A binder for this site on S-adenosyl-L-methionine hydroxide adenosyltransferase from Bacteroidota faces a mixed surface: nonpolar side chains and exposed strand backbone lie among charged groups that are costly to strip of water. The structures and effects described here are all predicted, and none rests on a binding measurement.

Target sequence: MPLITFLSDFGWRDHYVAAVKAKILSEDTSLQVIDISHNITKHDIIHAAHVLKSVYNDFPEGSVHLVAVNSRSEPNEAMIALEIKKHFFLGSNNGLLSLLREKDPDKIIKISSEEEIKGNFPAKDILASSAIKILNSGTLDGIGEPLAIEEFKKFITPKVKATREIIQGHVVHIDDYGNLITDILKYDYDILSKGKSVQIKFRNYSLTGVQMHYHESQGGEAFAIFNDQGVLEIGIKQGNAAELLGMEYNSMVSVKFGDY

Starting minibinder: SSLYEQAVAIARKYGEDRDIPDKDIERVVEKVREAKESASDNDDFIEKIEDAHDEMFDEDDDPGSNILILLLFIAADLQ

Predicted complex (target, then binder):
């Protein structure tokens, strides 16, 4: 059964999350609104996109993802809706939704709302009502007009480079434990690593492999593992890898392949 | 299927699996077609795909990764 999810940078200290949920429930008290995260770093569309991309497809097809991050940055910023893999996404045209996949959306809607002229709280005044309409209809039809692809704001990030001898990637997220989440796919690694020795390089470290399970390393040791999202993750057992290694967003991580 | 048809199928499958823009997939398919047109046999065809990857990698200090990774995977999967 599809549902509404809610992701924001509003935090839990103030009333903003509750106000949006109350708006949704006041229109239909039977709806479930599932919070993805409200502790997104303020205005950080990259953090938001990473979190959303990591989990949205675990929700039922037809689910509607209400995304309110950096949504107050421009007075005339369009609110938009789009569809990816039979999931619907609503938010500001600020580049966040462009990060969910590299392909251009087949259809982007600029949301039409009578509240648009008066509202200073787009998530409550515009997105909440549109989310309910989309959830009930199962389609983007009737919530606004097509947005030209040229008007869809895109945020460009560095891409993974690869040869037969190296995958060069980057840290794209640091989780709350300080683990370094990269853009290096297990899919690519499995293809390129066959029959070859492997070295994983970051800062001054070189690891000779990827472990199968988190428990395989000793306390204080650096490790590399492919996580549930199918990307290479670097950590320090019982430690904060980002702090201890001095690594941050966009820090380089390489996987080198060689002969035995 | 012919080795050419297999190469195009690989490009499209990996491109879709990787969520690569259709524009980039079609540019790779064009390079595969060019390799087929100039190749003398199947071994030469695979070699020309590898040459296309290496040539594009060397053309720019900051090459586009989508086209490069697809060419790499085609060559690897065809042997």
């Amino acid at each position: 059964m599809p549902l509404i999810t809610f992701l924001s940078d509003f935090g839990w200290r103030d009333h903003y999350v509750a106000a949006v949920k109350a708006k949704i429930l006041s229109e239909d008290t039977s709806l479930q609104v599932i919070d993805i995260s409200h502790n997104i770093t303020k205005h950080d569309i990259i953090h938001a996109a990473h979190v959303l991309k990591s989990v949205y497809n675990d929700f039922p097809e037809g689910s509607v993802h209400l995304v309110a991050v950096n949504s107050r940055s421009e007075p005339n910023e369009a609110m938009i809706a789009l569809e990816i893999k039979k999931h619907f996404f609503l938010g500001s045209n600020n580049g966040l939704l462009s990060l969910l996949r590299e392909k251009d959306p087949d259809k982007i809607i600029k949301i039409s709302s009578e509240e648009e002229i008066k509202g200073n709280f787009p998530a409550k005044d515009i997105l909440a009502s549109s989310a309910i309409k989309i959830l009930n209809s199962g389609t983007l039809d009737g919530i606004g007009e097509p947005l030209a692809i040229e008007e869809f704001k895109k945020f460009i990030t560095p891409k993974v480079k690869a040869t037969r001898e190296i995958i060069q990637g980057h840290v794209v997220h640091i989780d709350d434990y300080g683990n370094l989440i990269t853009d290096i796919l297990k899919y690519d690694y499995d293809i390129l690593s066959k029959g070859k020795s492997v070295q994983i390089k970051f800062r001054n470290y070189s690891l000779t492999g990827v472990q199968m399970h988190y428990h395989e390393s000793q306390g204080g040791e650096a490790f590399a593992i492919f996580n549930d999202q199918g990307v290479l993750e670097i950590g320090i057992k019982q430690g904060n890898a980002a702090e201890l290694l001095g690594m941050e967003y966009n820090s380089m991580v390489s996987v080198k392949f060689g002969d035995y | 299927s012919s080795l050419y048809e297999q190469a195009v199928a690989i490009a499209r499958k990996y491109g879709e699996d990787r969520d690569i823009p259709d524009k980039d997939i079609e540019r790779v398919v064009e390079k595969v077609r060019e390799a087929k047109e100039s190749a003398s046999d199947n071994d030469d065809f695979i070699e020309k795909i590898e040459d296309a990857h290496d040539e594009m990698f060397d053309e720019d200090d900051d090459p586009g990764s989508n086209i490069l990774i697809l060419l790499l995977f085609i060559a690897a999967d065809l042997q």

The binder has 79 residues, so every residue numbered higher belongs to the target. Each variant is made from the current lead, initially the starting design.

## Ile20Met and Ile69Leu

The binder's loop residue Ile20 grazes target Lys103, while Ile69 in helix 4 grazes Ala162 and Asp188. Is Ile20Met with Ile69Leu likely to harm binding?

Result: No, a large benefit is predicted, and this variant becomes the current lead. The binder shifts, and Leu69 packs against Ala162, Thr163, Arg164 and Leu192. Met20 remains peripheral, suggesting that leucine's fit matters more, though neither mutation is isolated.

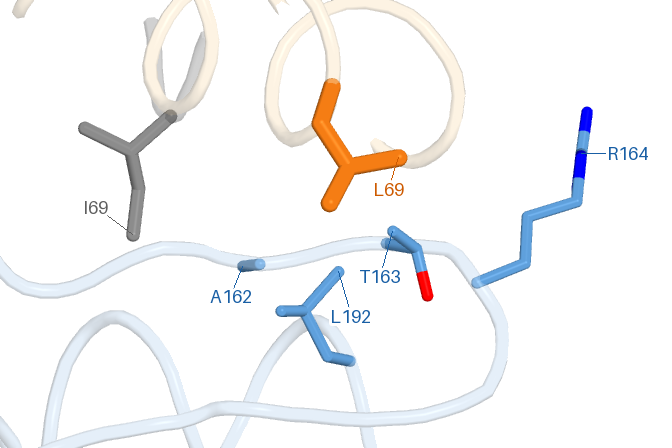
Ile69Leu, with the old binder overlaid on the new pose, shows the old side chain in gray, the new in orange, and target Ala162, Thr163, Arg164 and Leu192 in blue. The close-ups each come from a single predicted structure, whose polar contacts are dashed; some don't hold up in repeat predictions, and the text doesn't count them.

## Leu69Ala

Binder Leu69 now spans the target's strand and helical Leu192. Does Leu69Ala bring stronger binding than the current lead's?

Result: No, predicted binding weakens greatly. Alanine keeps Ala162 and Thr163 but loses Arg164 and Leu192, probably because a methyl group cannot fill the space between strand and helix.

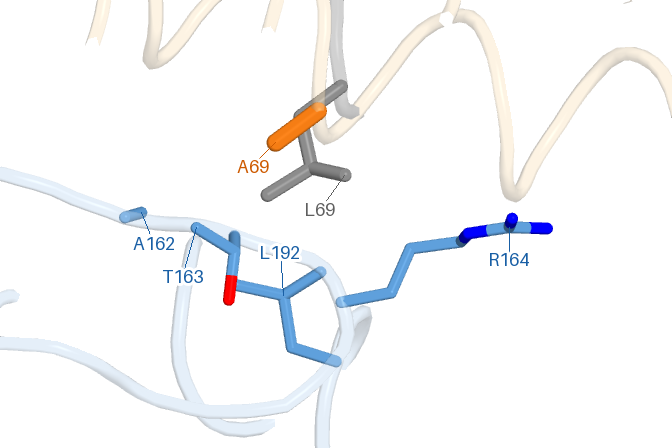
Leu69Ala beside target Ala162, Thr163, Arg164 and Leu192.

## Tyr14Ile

Tyr14, in binder helix 1, rests against target Tyr187 and Asp188 and hydrogen-bonds to the latter. Would Tyr14Ile be preferred over the current lead?

Result: Yes, it is predicted to bind better and is carried forward. Ile14 retains the Tyr187 contact, and binder Arg18 gains a salt bridge to Asp188. The smaller side chain may make room for that charge pair.

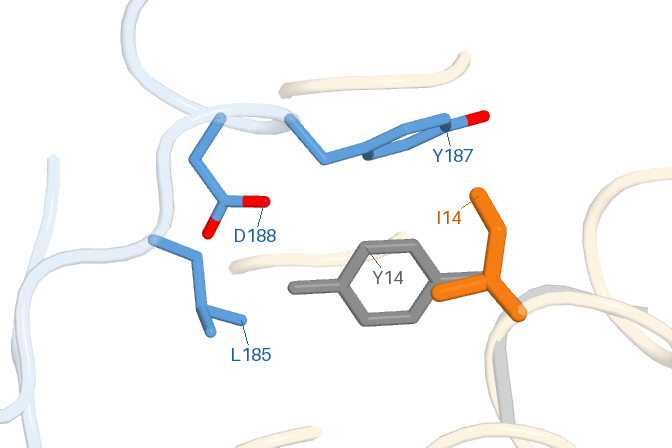
Tyr14Ile beside target Leu185, Tyr187 and Asp188.

## Asp61Asn

Asp61, in a binder loop, just reaches target Lys159. Evaluate Asp61Asn: better binder, worse binder, or equivalent?

Result: Equivalent in the prediction, so Asp61 stays. Asn61 lies against Lys159 and Lys161, but the added contact may merely offset the lost charge attraction.

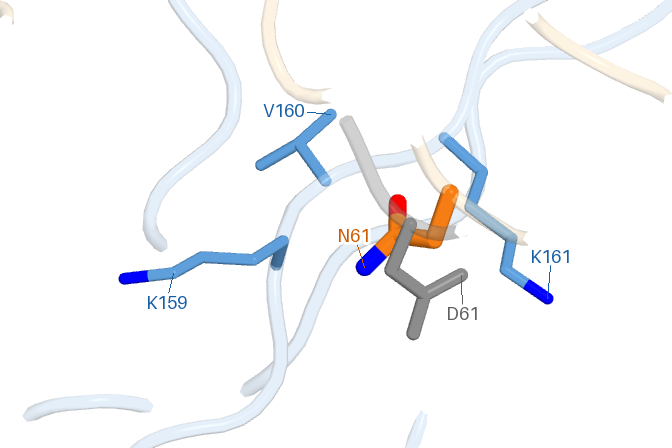
Asp61Asn near target Lys159, Val160 and Lys161.

## Asn66Asp

Asn66, in binder helix 4, hydrogen-bonds to the backbone of target Val160 and Ala162. True or false: relative to the current lead, Asn66Asp would favor binding.

Result: False; it is expected to disfavor binding. Asp66 keeps only the Ala162 bond, and binder His53 loses its own bond to that residue. Aspartate lacks the amide's hydrogen-bond donor, which this backbone probably needs.

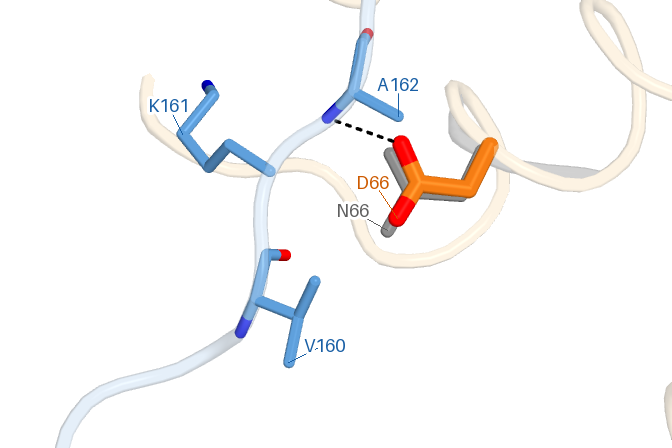
Asn66Asp alongside target Val160, Lys161 and Ala162.

## His53Ala and Leu70Thr

His53, in binder helix 3, hydrogen-bonds to the target's Ala162 backbone, while Leu70 in helix 4 covers Tyr187, Asp188, Ile191 and Leu192. Is His53Ala with Leu70Thr likely to be harmful?

Result: Yes, it is predicted to be very harmful. Neither new residue holds a stable contact, and the binder moves. Both shorter side chains plausibly leave gaps, but their effects cannot be separated.

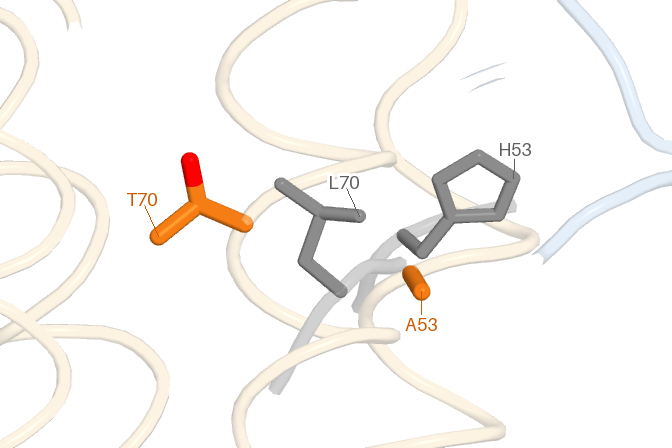
Leu70Thr and His53Ala, with the old binder overlaid on the new pose.

## Leu69Ile and Leu72Val

In binder helix 4, Leu69 sits against target Ala162, Thr163 and Leu192, while Leu72 brushes Arg164. Does Leu69Ile with Leu72Val strengthen binding?

Result: No, modelled binding weakens. Neither replacement maintains contact with the target. Both branch close to the backbone, which may compromise their reach and suit the helix less well.

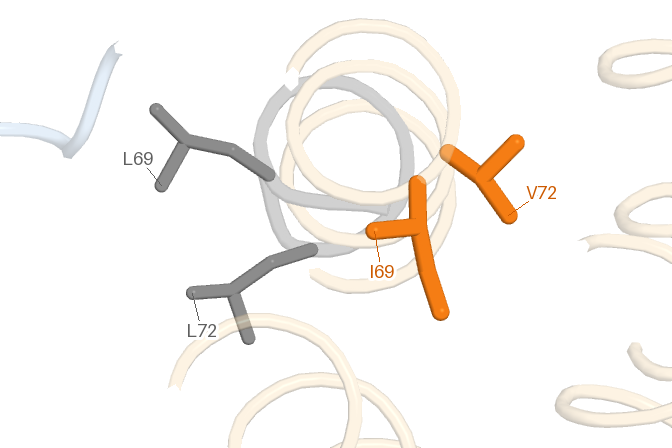
Leu69Ile and Leu72Val, with the old binder overlaid on the new pose.

## His53Tyr

Binder His53 bonds to the target strand at Ala162. Would His53Tyr be preferred for engaging the target?

Result: No, the current lead is predicted to bind far better. Tyr53 finds no lasting contact and the pose changes, perhaps because the longer side chain cannot fit where histidine sits.

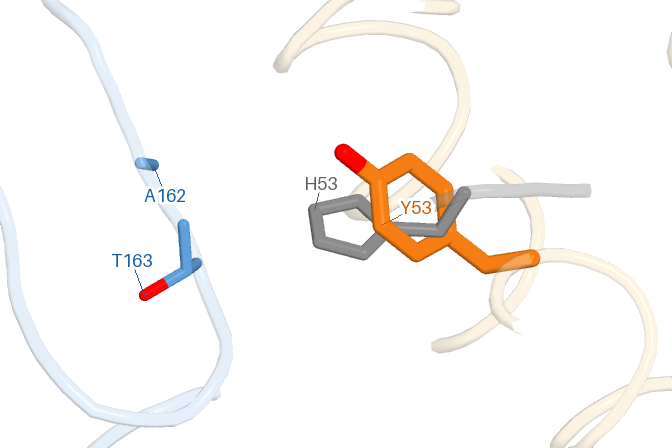
His53Tyr near target Ala162 and Thr163.

## Leu69Pro and Leu72Glu

Binder Leu69 contacts target Ala162, Thr163 and Leu192, whereas Leu72 only skims Arg164. Evaluate Leu69Pro with Leu72Glu: better, worse, or equivalent?

Result: A much worse binder, by prediction. In a shifted pose, Pro69 meets Ala162 and Asp188, while Glu72 touches Ile191 and forms a salt bridge with Arg164. That pairing probably cannot repay the lost leucine packing and proline's strain on the helix.

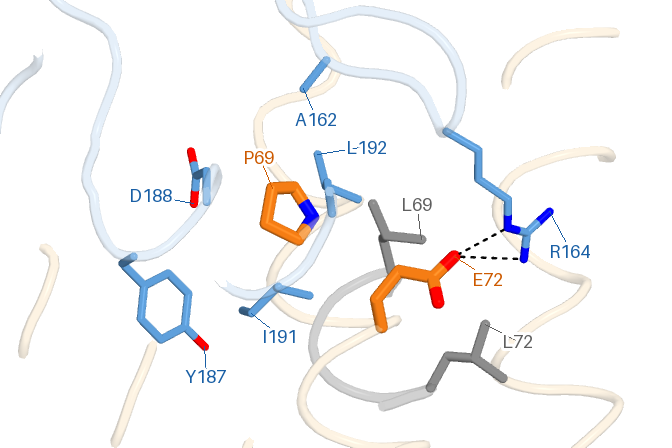
Leu69Pro and Leu72Glu in overlay, near target Ala162, Arg164, Asp188 and Ile191.

## Asp61Tyr and Pro63Asp

Binder Asp61 grazes target Lys159, and Pro63 in helix 4 has no regular partner. True or false: Asp61Tyr with Pro63Asp would favor binding.

Result: False; computed binding is essentially unaffected, and the current lead stays. Tyr61 makes no stable contact. Asp63 forms a salt bridge with Lys159 but also approaches Glu102, so attraction and repulsion may cancel.

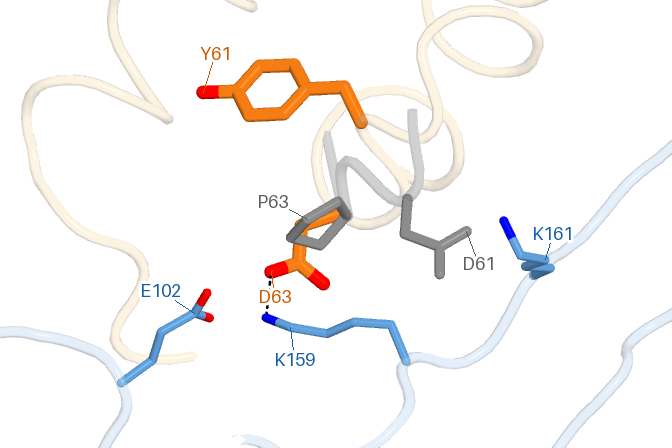
Pro63Asp and Asp61Tyr near target Glu102, Lys159 and Lys161.

## Tyr4Phe

Tyr4, in binder helix 1, has no persistent contact with the target. Is Tyr4Phe likely to harm binding?

Result: Yes, the predicted harm is large. Phe4 is likewise uninvolved, although binder Arg18 loses contact with Leu185. The contacts do not explain a loss this big.

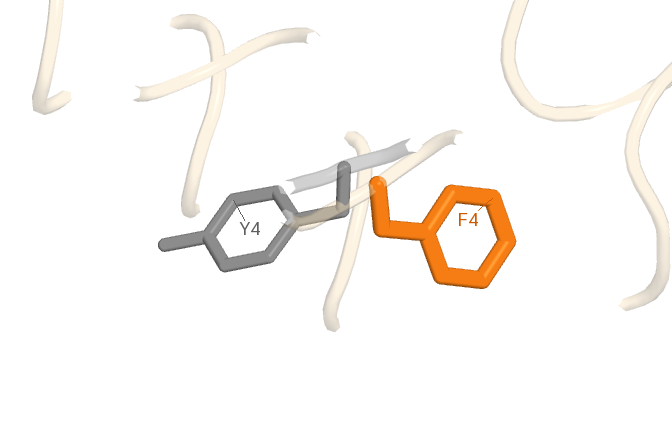
Tyr4Phe, with no target residue close enough to show.

## His53Ala and Leu69Ile

Binder His53 bonds to the target's Ala162 backbone, and Leu69 nestles against Ala162, Thr163 and Leu192. Does His53Ala with Leu69Ile bring stronger binding?

Result: No, predicted binding weakens sharply. The binder repositions, Ala53 has no steady partner, and Ile69 meets Tyr187, Asp188 and Leu192. Both positions let go of the strand, a likely cause that cannot be assigned to either mutation alone.

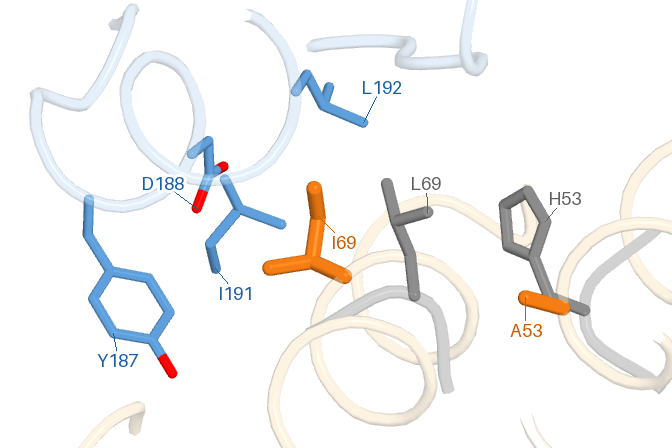
Leu69Ile and His53Ala in overlay, with target Tyr187, Asp188, Ile191 and Leu192.

## Ile14Phe and Leu69Thr

Binder Ile14 leans on target Tyr187, while Leu69 links the strand to Leu192. Would Ile14Phe with Leu69Thr be preferred?

Result: No, the current lead is expected to bind far better. Phe14 still meets Tyr187 in the altered pose, but Thr69 only grazes Ala162 and Asp188. Threonine seems too short and polar here, though Phe14 may also contribute.

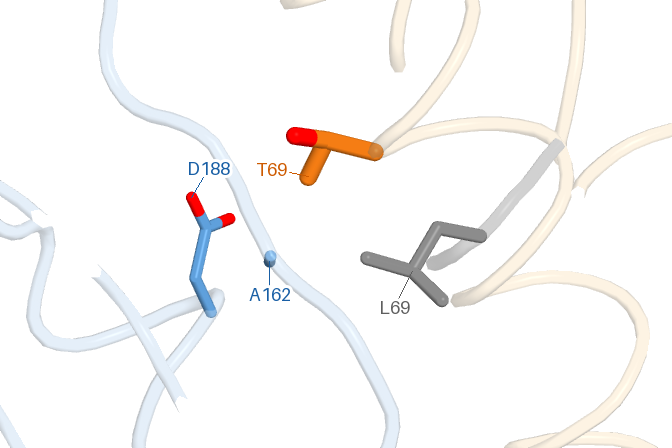
Leu69Thr in overlay, near target Ala162 and Asp188.

## Leu72Ile

Binder Leu72 lightly touches target Arg164. Evaluate Leu72Ile: better, worse, or equivalent?

Result: Equivalent as modelled, so Leu72 stays. Isoleucine makes the same glancing contact, suggesting that this position contributes little packing.

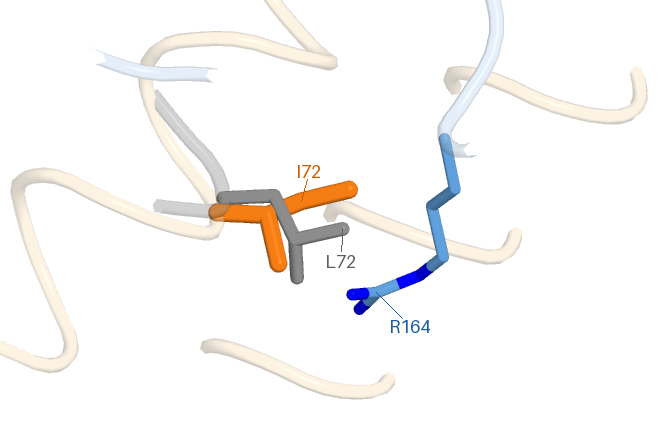
Leu72Ile beside target Arg164.

## Phe57Leu

Phe57, in binder helix 3, lies across target Lys161 and Thr163. True or false: Phe57Leu would favor binding.

Result: False; predicted binding is about the same, and Phe57 is retained. Leu57 keeps only Lys161, which binder Asp62 now also touches, perhaps compensating. His53 loses its backbone bond without evident cost, so that bond alone may not explain histidine's value.

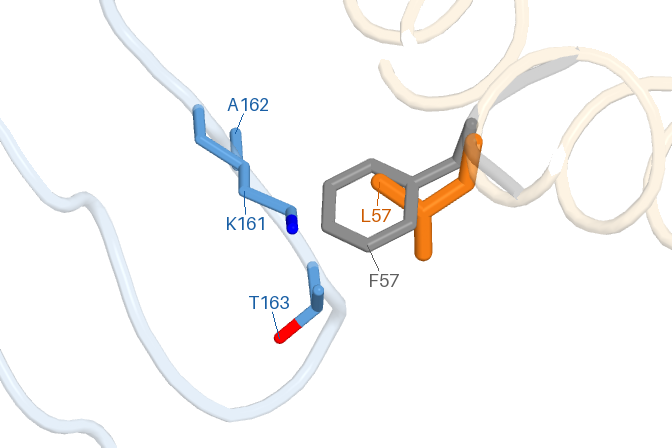
Phe57Leu alongside target Lys161, Ala162 and Thr163.

## Asp19His and Leu70Phe

The binder's loop residue Asp19 forms a salt bridge with target Lys85, touches Arg101 and shares a backbone hydrogen bond with Lys103. Leu70 covers Tyr187, Asp188, Ile191 and Leu192. Is Asp19His with Leu70Phe likely to be harmful?

Result: Yes, severe harm to binding is predicted. The pose is too uncertain to assign new contacts. A lost charge pair, crowding by the phenyl ring, or both could be responsible.

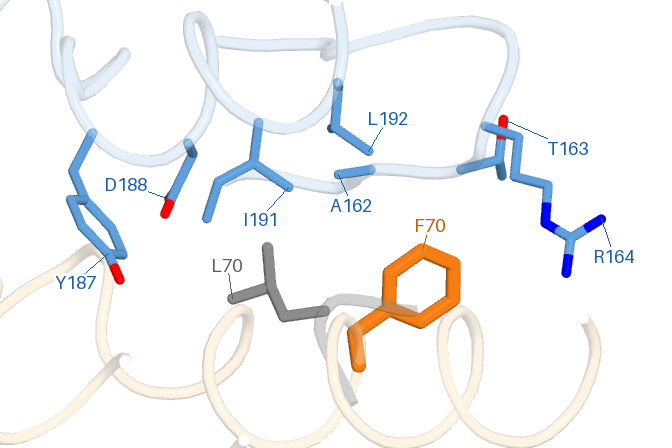
Leu70Phe with target residues including Tyr187, Asp188, Ile191 and Leu192.

## Phe73Gln

Phe73, in binder helix 4, presses against target Arg164, Ile191 and Leu192. Does Phe73Gln bring stronger binding?

Result: No, computed binding is far weaker. The binder shifts, leaving Gln73 against Tyr187 and Ile191. A polar amide is probably a poor substitute for the ring over this nonpolar patch.

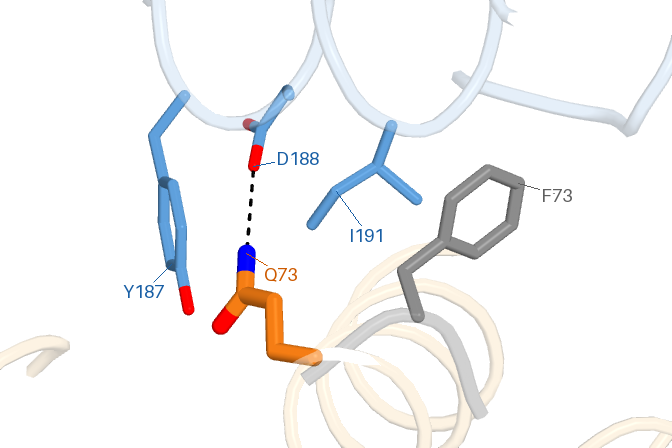
Phe73Gln in overlay, near target Tyr187, Asp188 and Ile191.

## What the target wants

The best design carries Tyr14Ile, Ile20Met and Ile69Leu, and is predicted to bind far better than the start.

Final sequence: SSLYEQAVAIARKIGEDRDMPDKDIERVVEKVREAKESASDNDDFIEKIEDAHDEMFDEDDDPGSNILLLLLFIAADLQ

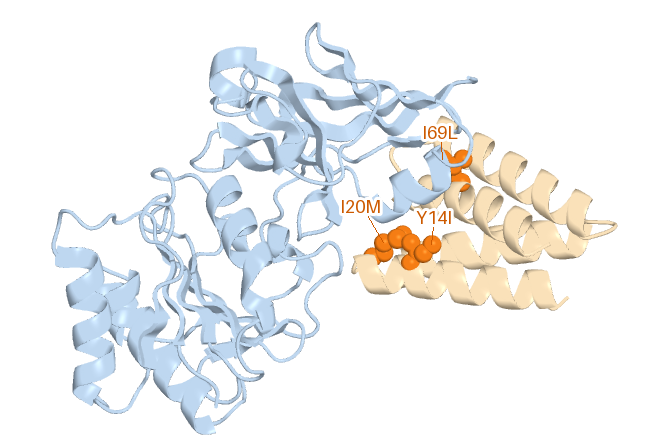
The final complex, with the target pale blue, the binder pale orange and the side chains changed from the start as orange spheres.

The predictions favor a nonpolar face on binder helix 4. Leu69 spans target Ala162, Thr163 and Leu192, while Phe73 covers Ile191 and Leu192. Leu70 packs alongside them, although it is only ever changed together with another residue.

Along the target strand, they favor the binder's Asn66 amide for backbone hydrogen bonds, histidine at 53, and phenylalanine or leucine at 57. Isoleucine at 14 suits target Tyr187 and appears to leave Asp188 available to binder Arg18. Around this center, binder Asp19, Asp22, Glu50 and Asp77 pair with target Lys85, Lys103, Arg164 and Lys194, respectively.

The predictions tolerate some change at binder positions 61, 63 and 72, without rewarding it. They argue against small or beta-branched residues and proline at 69, glutamine at 73, aspartate at 66, tyrosine at 53 and, for unexplained reasons, removing the hydroxyl of Tyr4.